# Fitting a nanobody to a helical patch on a homing endonuclease

How does a binder cover exposed hydrophobic side chains without stranding the charged groups beside them? That is the problem posed by a largely helical site on the LAGLIDADG homing endonuclease domain-containing protein of Methanopyrus kandleri, where leucine and valine lie among arginines and carboxylates.

Target sequence: MVSLDYIAGFFDGEGSVVVRFVRDGRYRAGYRVSTKVVFVQKERDVLEEIHETLGMGHLYRRGSDGVWYLEIYRREDLREFVELIGNRTMVKRDALERLATVLELLEGGVHGSRDGLERIREVWEG

Starting nanobody: QVQLQESGGGLVQAGGSLRLSCAASGSIDLINFMGWYRQAPGKQRELVAHSLRSGIAGYADSVKGRFTISRDNAKNTVYLQMNSLKPEDTAVYYCNALVTDRGGDATDYWGQGTQVTVSS

Backbone model:
């Protein structure tokens, strides 16, 4: 029940793009790449409306701080999120553009080698 | 193996333009990423611009709006159009390609570098 422009403005203020390089011995290069988009809010209702509008992500309350989170983590959903929201953001536009780059490199499987993992790190941190 | 050959560097007055080229040759299966890095004396090498297989391009903040990366798939070549050049753009520019081999491993290849000098 909210517009994409509302969601983009909310994301500029309360959202984050998270890319983490997590040590994981199951991966040939020793790390996996975790990608997600996060909305954070004390109030459930606004995140529930965003969740219903987007049709993606996992809405939950974190027990340690009592705060509500909407996390989007499936790569297909993240690509769609960037397509829907990216050009509507101002503050987070650069982060979403970098996320799109990271997602394409991951789709190409390059994170299975050290050189590919380093490239992902460079485009994200860059 | 893959070889990268840069060209197009030189001396130019501030405000001028140069176009760098990087041609890839050799045993090329798939190029996931092509990029231009630069290194000025006494500084760390930095990523300037990149182009992905899909056509997604990205730029360092210091060059956004002035530099444009493009590619010619038929020639396995990428270009960096550098407009409105400033003395701080003076550096050796290196081409980089991330090439996926038949076994699925991705390997970096680097050119020898081409000097760009921008005089005030």
């Amino acid at each position: 029940m909210v517009s994409l422009d509302y969601i983009a403005g909310f994301f500029d203020g309360e959202g984050s793009v998270v890319v983490r390089f997590v040590r994981d011995g199951r991966y040939r290069a020793g790390y996996r790449v975790s990608t997600k988009v996060v909305f954070v809010q004390k109030e459930r209702d606004v995140l529930e409306e965003i969740h219903e509008t987007l049709g993606m992500g996992h809405l939950y309350r974190r027990g340690s701080d009592g705060v509500w989170y909407l996390e989007i983590y499936r790569r297909e959903d993240l690509r769609e999120f960037v397509e829907l929201i990216g050009n509507r953001t101002m503050v987070k536009r650069d982060a979403l553009e970098r996320l799109a780059t990271v997602l394409e490199l991951l789709e190409g499987g390059v994170h299975g080698s050290r050189d590919g993992l380093e490239r992902i790190r460079e485009v994200w941190e860059g | 193996q893959v070889q990268l050959q840069e060209s197009g560097g030189g001396l130019v007055q501030a405000g001028g333009s140069l176009r760098l080229s990087c041609a890839a040759s050799g045993s090329i299966d798939l190029i996931n990423f092509m990029g231009w890095y630069r290194q000025a004396p006494g500084k760390q090498r930095e990523l300037v611009a990149h182009s992905l297989r899909s056509g997604i391009a990205g730029y360092a903040d210091s060059v956004k709006g002035r530099f444009t990366i493009s590619r010619d798939n038929a020639k396995n070549t990428v270009y960096l159009q550098m407009n409105s050049l400033k003395p701080e753009d003076t550096a050796v520019y290196y081409c980089n390609a991330l090439v996926t081999d038949r076994g699925g491993d991705a390997t970096d290849y680097w050119g020898q570098g081409t000097q760009v000098t921008v005089s005030s």

All structures and outcomes here come from computation, not measurement. Numbering is sequential along each chain, with no antibody scheme applied. Each step mutates the working design, the best nanobody so far.

## Step 1: G58R

Q: True or false: the G58R variant is predicted to bind less tightly than the starting design.

A: True, far less tightly. G58 in CDR2 has no steady target contact, and with arginine the complex cannot be modelled reliably. There may be no room for a long side chain. Glycine stays.

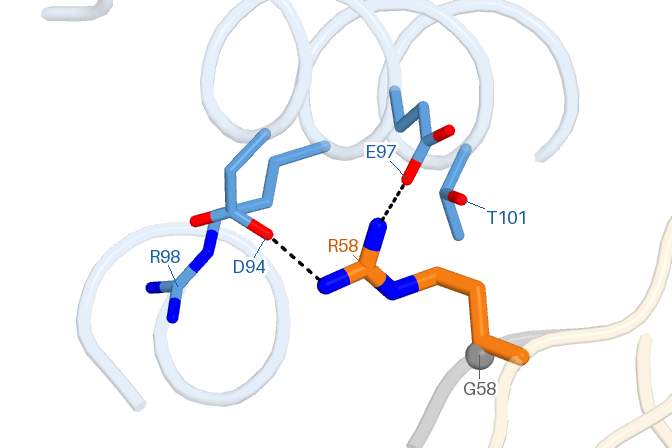
G58R near target D94, E97, R98 and T101, with the old residue gray, the new one orange and the target's residues blue. Throughout, dashed lines are the polar contacts of just the one model drawn; the text counts only contacts that most of the models share.

## Step 2: I56Y

Q: How would you characterise the impact of I56Y on the bound state?

A: The modelled bound state is greatly destabilised. I56 in CDR2 only grazes target A100, T101 and E104, yet tyrosine leaves no dependable binding geometry. Its long, rigid side chain may not fit, and it is dropped.

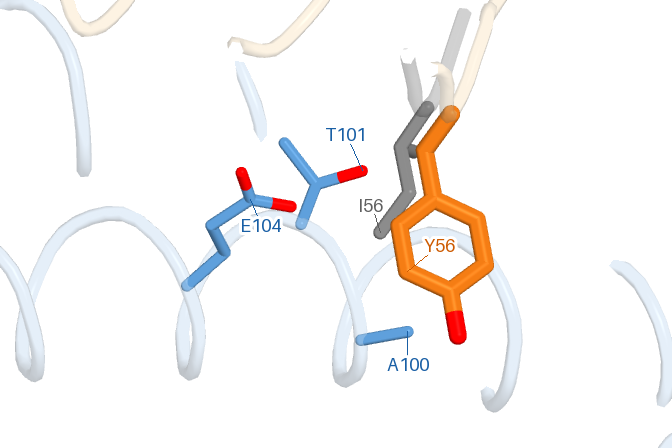
I56Y with target A100, T101 and E104.

## Step 3: D108H

Q: Does D108H strengthen or weaken the complex?

A: It is predicted to weaken it severely. D108 in CDR3 forms a salt bridge with target R119 and, despite their like charges, rests against target D115 with a backbone hydrogen bond. Histidine yields no trustworthy complex, perhaps because its ring disrupts this compact polar arrangement. D108 remains.

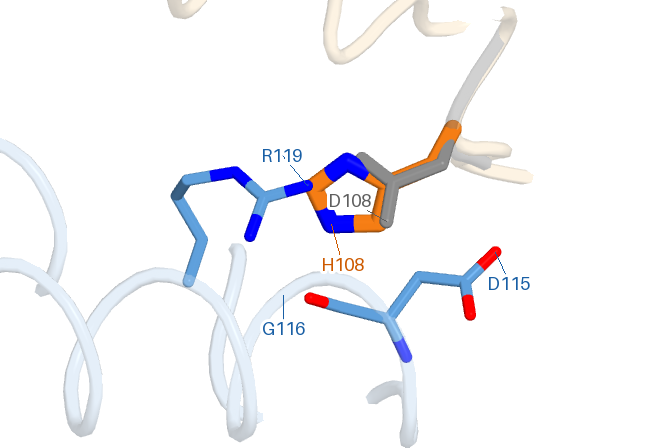
D108H laid onto the earlier design's pose, with target D115, G116 and R119.

## Step 4: R53P and I56T

Q: R53P with I56T would impair recognition of the target. True?

A: Not true; predicted recognition improves, and both CDR2 mutations are kept. P53 brushes target E104 as arginine did, while T56 grazes T101 and E104 but no longer A100. Elsewhere, binder F33 gains packing against target L105. Proline may stiffen the loop, but neither mutation can be credited alone.

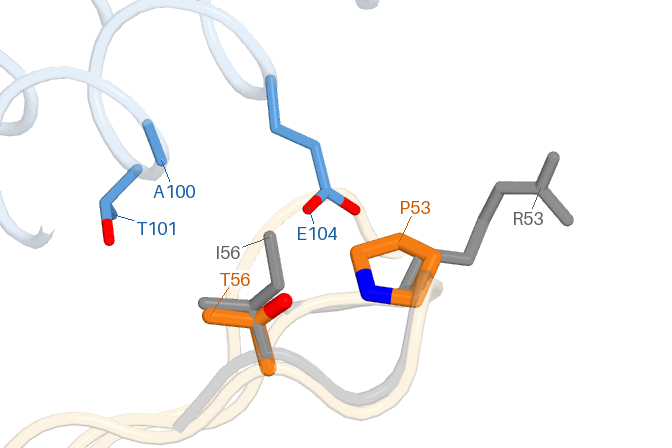
R53P and I56T with target A100, T101 and E104.

## Step 5: T56H

Q: Is the T56H variant worse at binding than the working design?

A: No, they are predicted to be comparable. Threonine skims target T101 and E104, and histidine skims only E104, so little seems to be at stake in the exchange. The working design keeps T56.

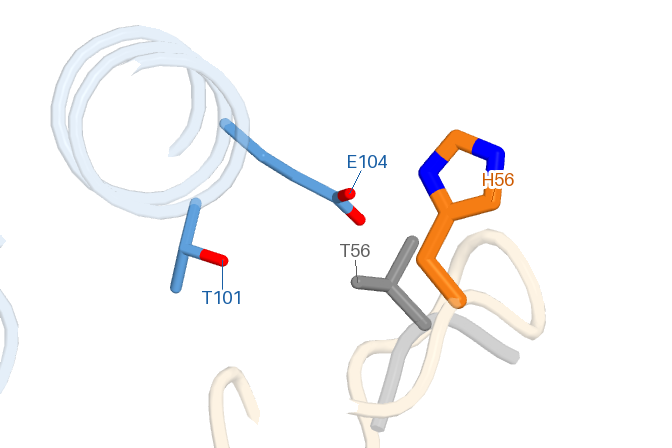
T56H with target T101 and E104.

## Step 6: F33W and L98N

Q: What is the effect of F33W with L98N on binding?

A: Very unfavourable: predicted binding suffers badly. F33 in CDR1 lies against target L105 and R119, and L98 in CDR3 against V110, D115, G116 and R119. The variant cannot be placed with confidence. The larger ring or the loss of hydrophobic leucine could be responsible, and the pair is discarded.

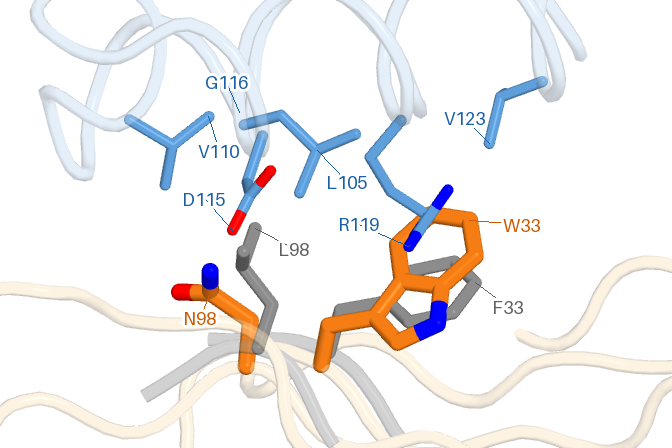
F33W and L98N laid onto the earlier design's pose, with target L105, V110, D115, G116, R119 and V123.

## Step 7: D108N

Q: True or false: the D108N variant binds less tightly than the working design.

A: False; it is predicted to bind more tightly and is carried forward. Asparagine preserves the packing and backbone hydrogen bond with target D115, and trades the salt bridge to target R119 for a hydrogen bond. Relief from repulsion by D115 probably outweighs that trade. Histidine also removed the charge, so keeping aspartate's shape seems to matter too.

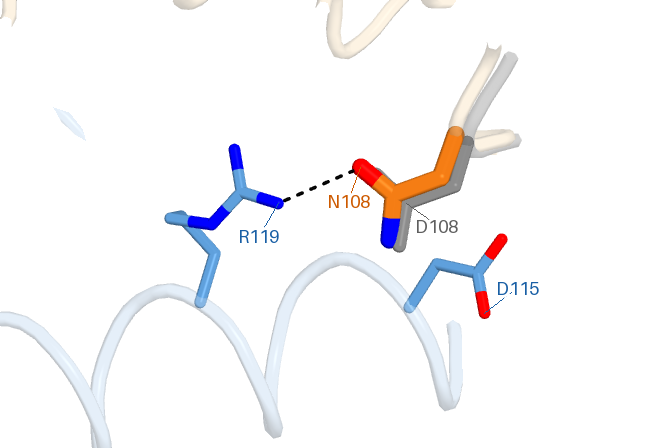
D108N with target D115 and R119.

## Step 8: N96H

Q: What impact does N96H have on the bound state?

A: The computed bound state is destabilised, so N96 stays in CDR3. Both residues hydrogen-bond to target R119. Histidine also packs against it, and binder F33 gains contact with target V123. These added contacts do not explain the decline.

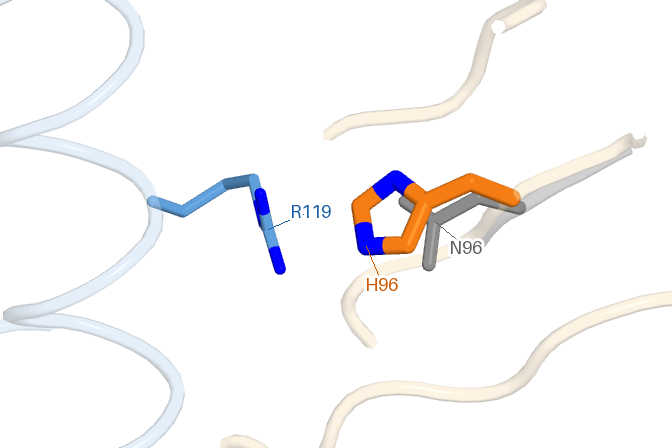
N96H with target R119.

## Step 9: T107Y

Q: Does T107Y strengthen or weaken the complex?

A: It weakens the modelled complex and is not kept. At this CDR3 position, threonine and tyrosine alike make only glancing contact with target D115, which leaves the cause unclear.

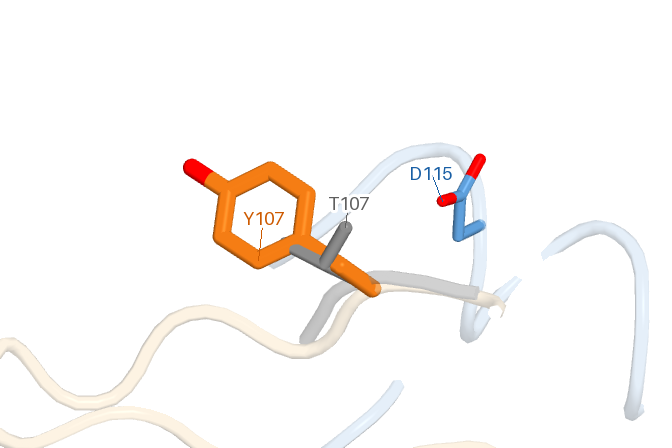
T107Y with target D115.

## Step 10: N32S and D105N

Q: N32S with D105N would impair recognition. True?

A: Not true; predicted recognition stays about steady. In CDR1, N32 packs against target V110, whereas the shorter serine just reaches L105 and V110. In CDR3, D105N turns a salt bridge with target R28 into a hydrogen bond. The pair is tolerated but not adopted.

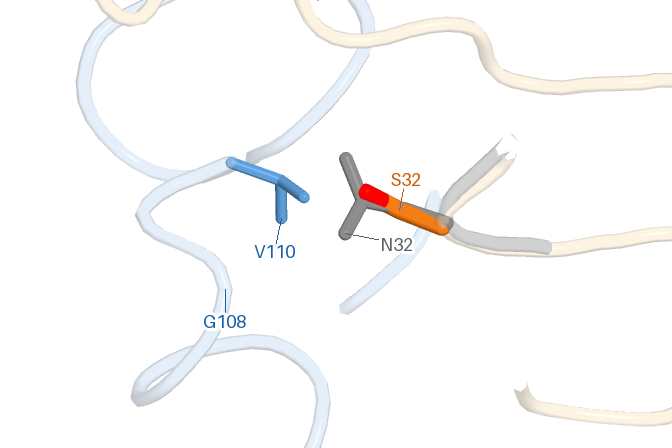
N32S with target G108 and V110.

## Step 11: F33W

Q: Is the F33W variant worse at binding than the working design?

A: No, it is predicted to be better, and W33 is kept. The broader ring retains target L105 and R119 and extends to V123, plausibly burying more hydrophobic surface. In the binder framework, K64 loses its salt bridge to target D94, while D61 escapes repulsion from that same residue. L98N now looks the likelier culprit in step 6, although it is never tried alone.

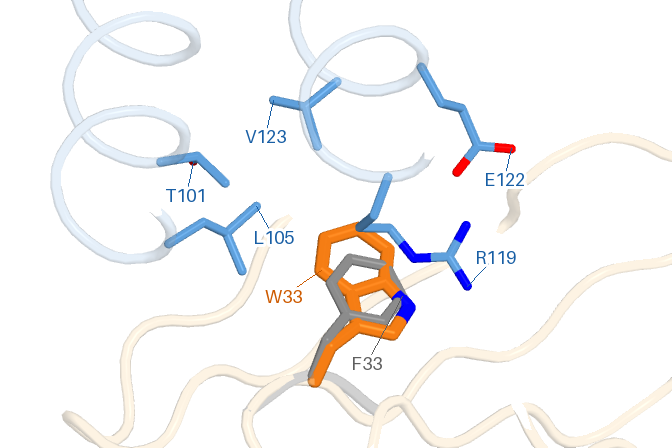
F33W with target T101, L105, R119, E122 and V123.

## Step 12: L98V and T107R

Q: How would you characterise the effect of L98V with T107R?

A: Very unfavourable: expected binding falls sharply, with no convincing bound arrangement. Valine may be too short to replace leucine across target V110, D115, G116 and R119. Alternatively, arginine may be unwelcome where T107 only brushes target D115, as tyrosine was. Neither is retained.

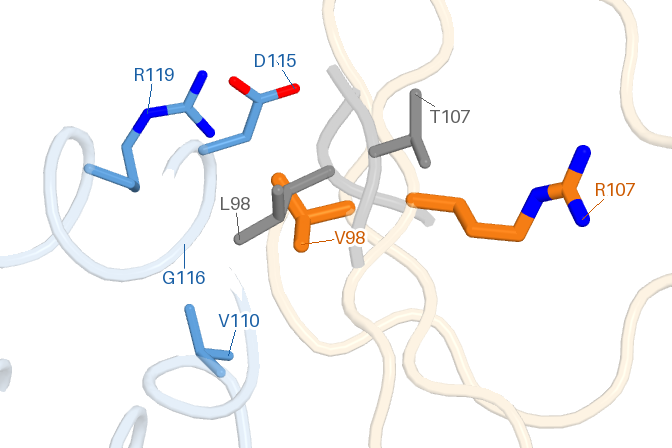
L98V and T107R with target V110, D115, G116 and R119.

## Step 13: N32H and T56L

Q: True or false: the variant with N32H and T56L binds less tightly than the working design.

A: False; predicted binding is tighter, and both are adopted. H32 keeps target V110 and adds G108. Where T56 only grazes target E104, L56 settles against A100 and T101. Binder H50 also gains packing with target T101, and binder D105 with target S113. A closer fit probably helps, though the two mutations' shares cannot be separated.

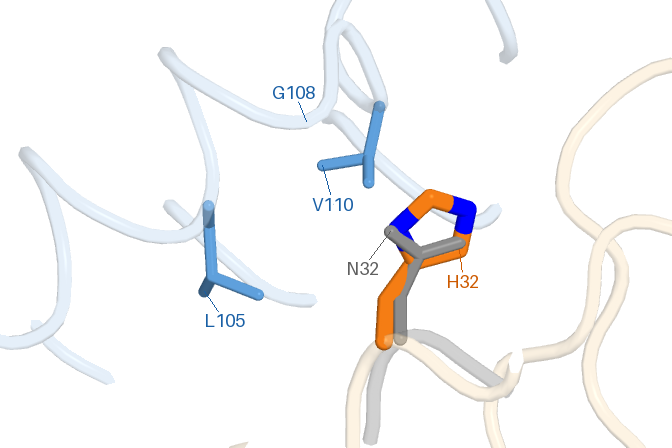
N32H with target L105, G108 and V110.

## Step 14: N96Y

Q: How does N96Y affect the bound state?

A: The predicted bound state is greatly destabilised. N96 hydrogen-bonds to target R119, while tyrosine gives no reliable complex. Together with N96H, this suggests that rings crowd the position. Asparagine stays.

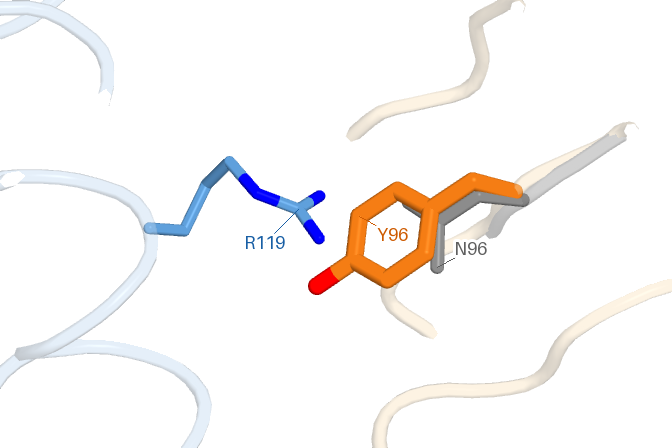
N96Y laid onto the earlier design's pose, with target R119.

## Step 15: W33E and N96Q

Q: Do W33E and N96Q together strengthen or weaken the complex?

A: They are predicted to weaken it and are set aside. E33 stays against target R119 and forms a salt bridge with it, but gives up L105 and V123. Q96 scarcely reaches R119, and binder positions 96 and 108 both lose their hydrogen bonds to it. Binder L52 picks up target L105, but the gains apparently fail to repay the combined losses.

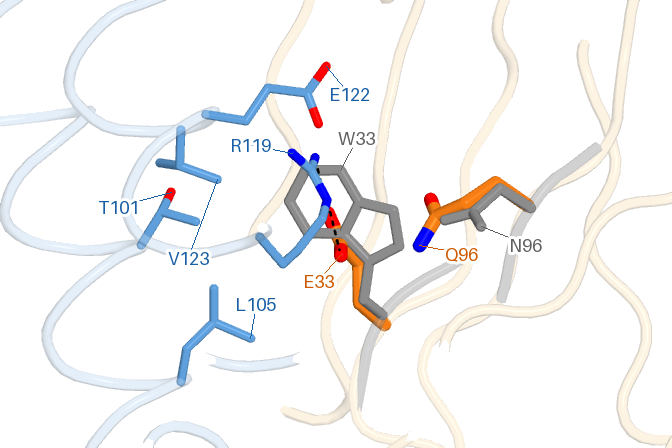
W33E and N96Q with target T101, L105, R119, E122 and V123.

## The resulting design

The best design carries N32H, F33W, R53P, I56L (by way of threonine) and D108N. It is predicted to bind far better than the start, with a confidently modelled interface.

Final sequence: QVQLQESGGGLVQAGGSLRLSCAASGSIDLIHWMGWYRQAPGKQRELVAHSLPSGLAGYADSVKGRFTISRDNAKNTVYLQMNSLKPEDTAVYYCNALVTDRGGDATNYWGQGTQVTVSS

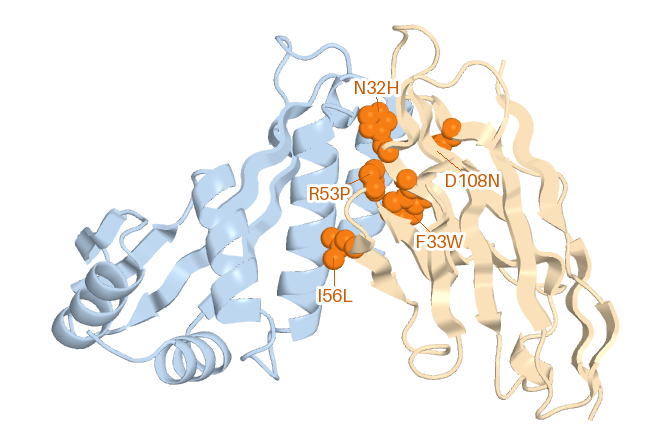
The whole final complex, with the target pale blue, the binder pale orange and side chains that differ from the start as orange spheres.

## What this target wants

The predictions favour surrounding target R119 with hydrophobic packing and neutral hydrogen bonds. Binder W33 supplies a broad aromatic ring that also covers target L105 and V123, while binder L98 spans target V110 to R119. Small amides suit binder positions 96 and 108, the latter avoiding a negative charge beside target D115.

Around this centre, the favoured pairing is binder H32 against target G108 and V110 with aliphatic L56 against A100 and T101. Binder D105 pairs with target R28, though its charge appears dispensable. Unmutated binder residues complete the modelled interface: Y37 hydrogen-bonds to target R119 and E122, S54 to E104 and A106 to S113 through a backbone bond, while H50 and L52 rest against T101.

The predictions argue against arginine at binder position 58, tyrosine at 56 or 107, histidine at 108 and rings at 96. On the weaker evidence of paired mutations, they also discourage making L98 shorter or polar, or exchanging the W33 ring for a salt bridge.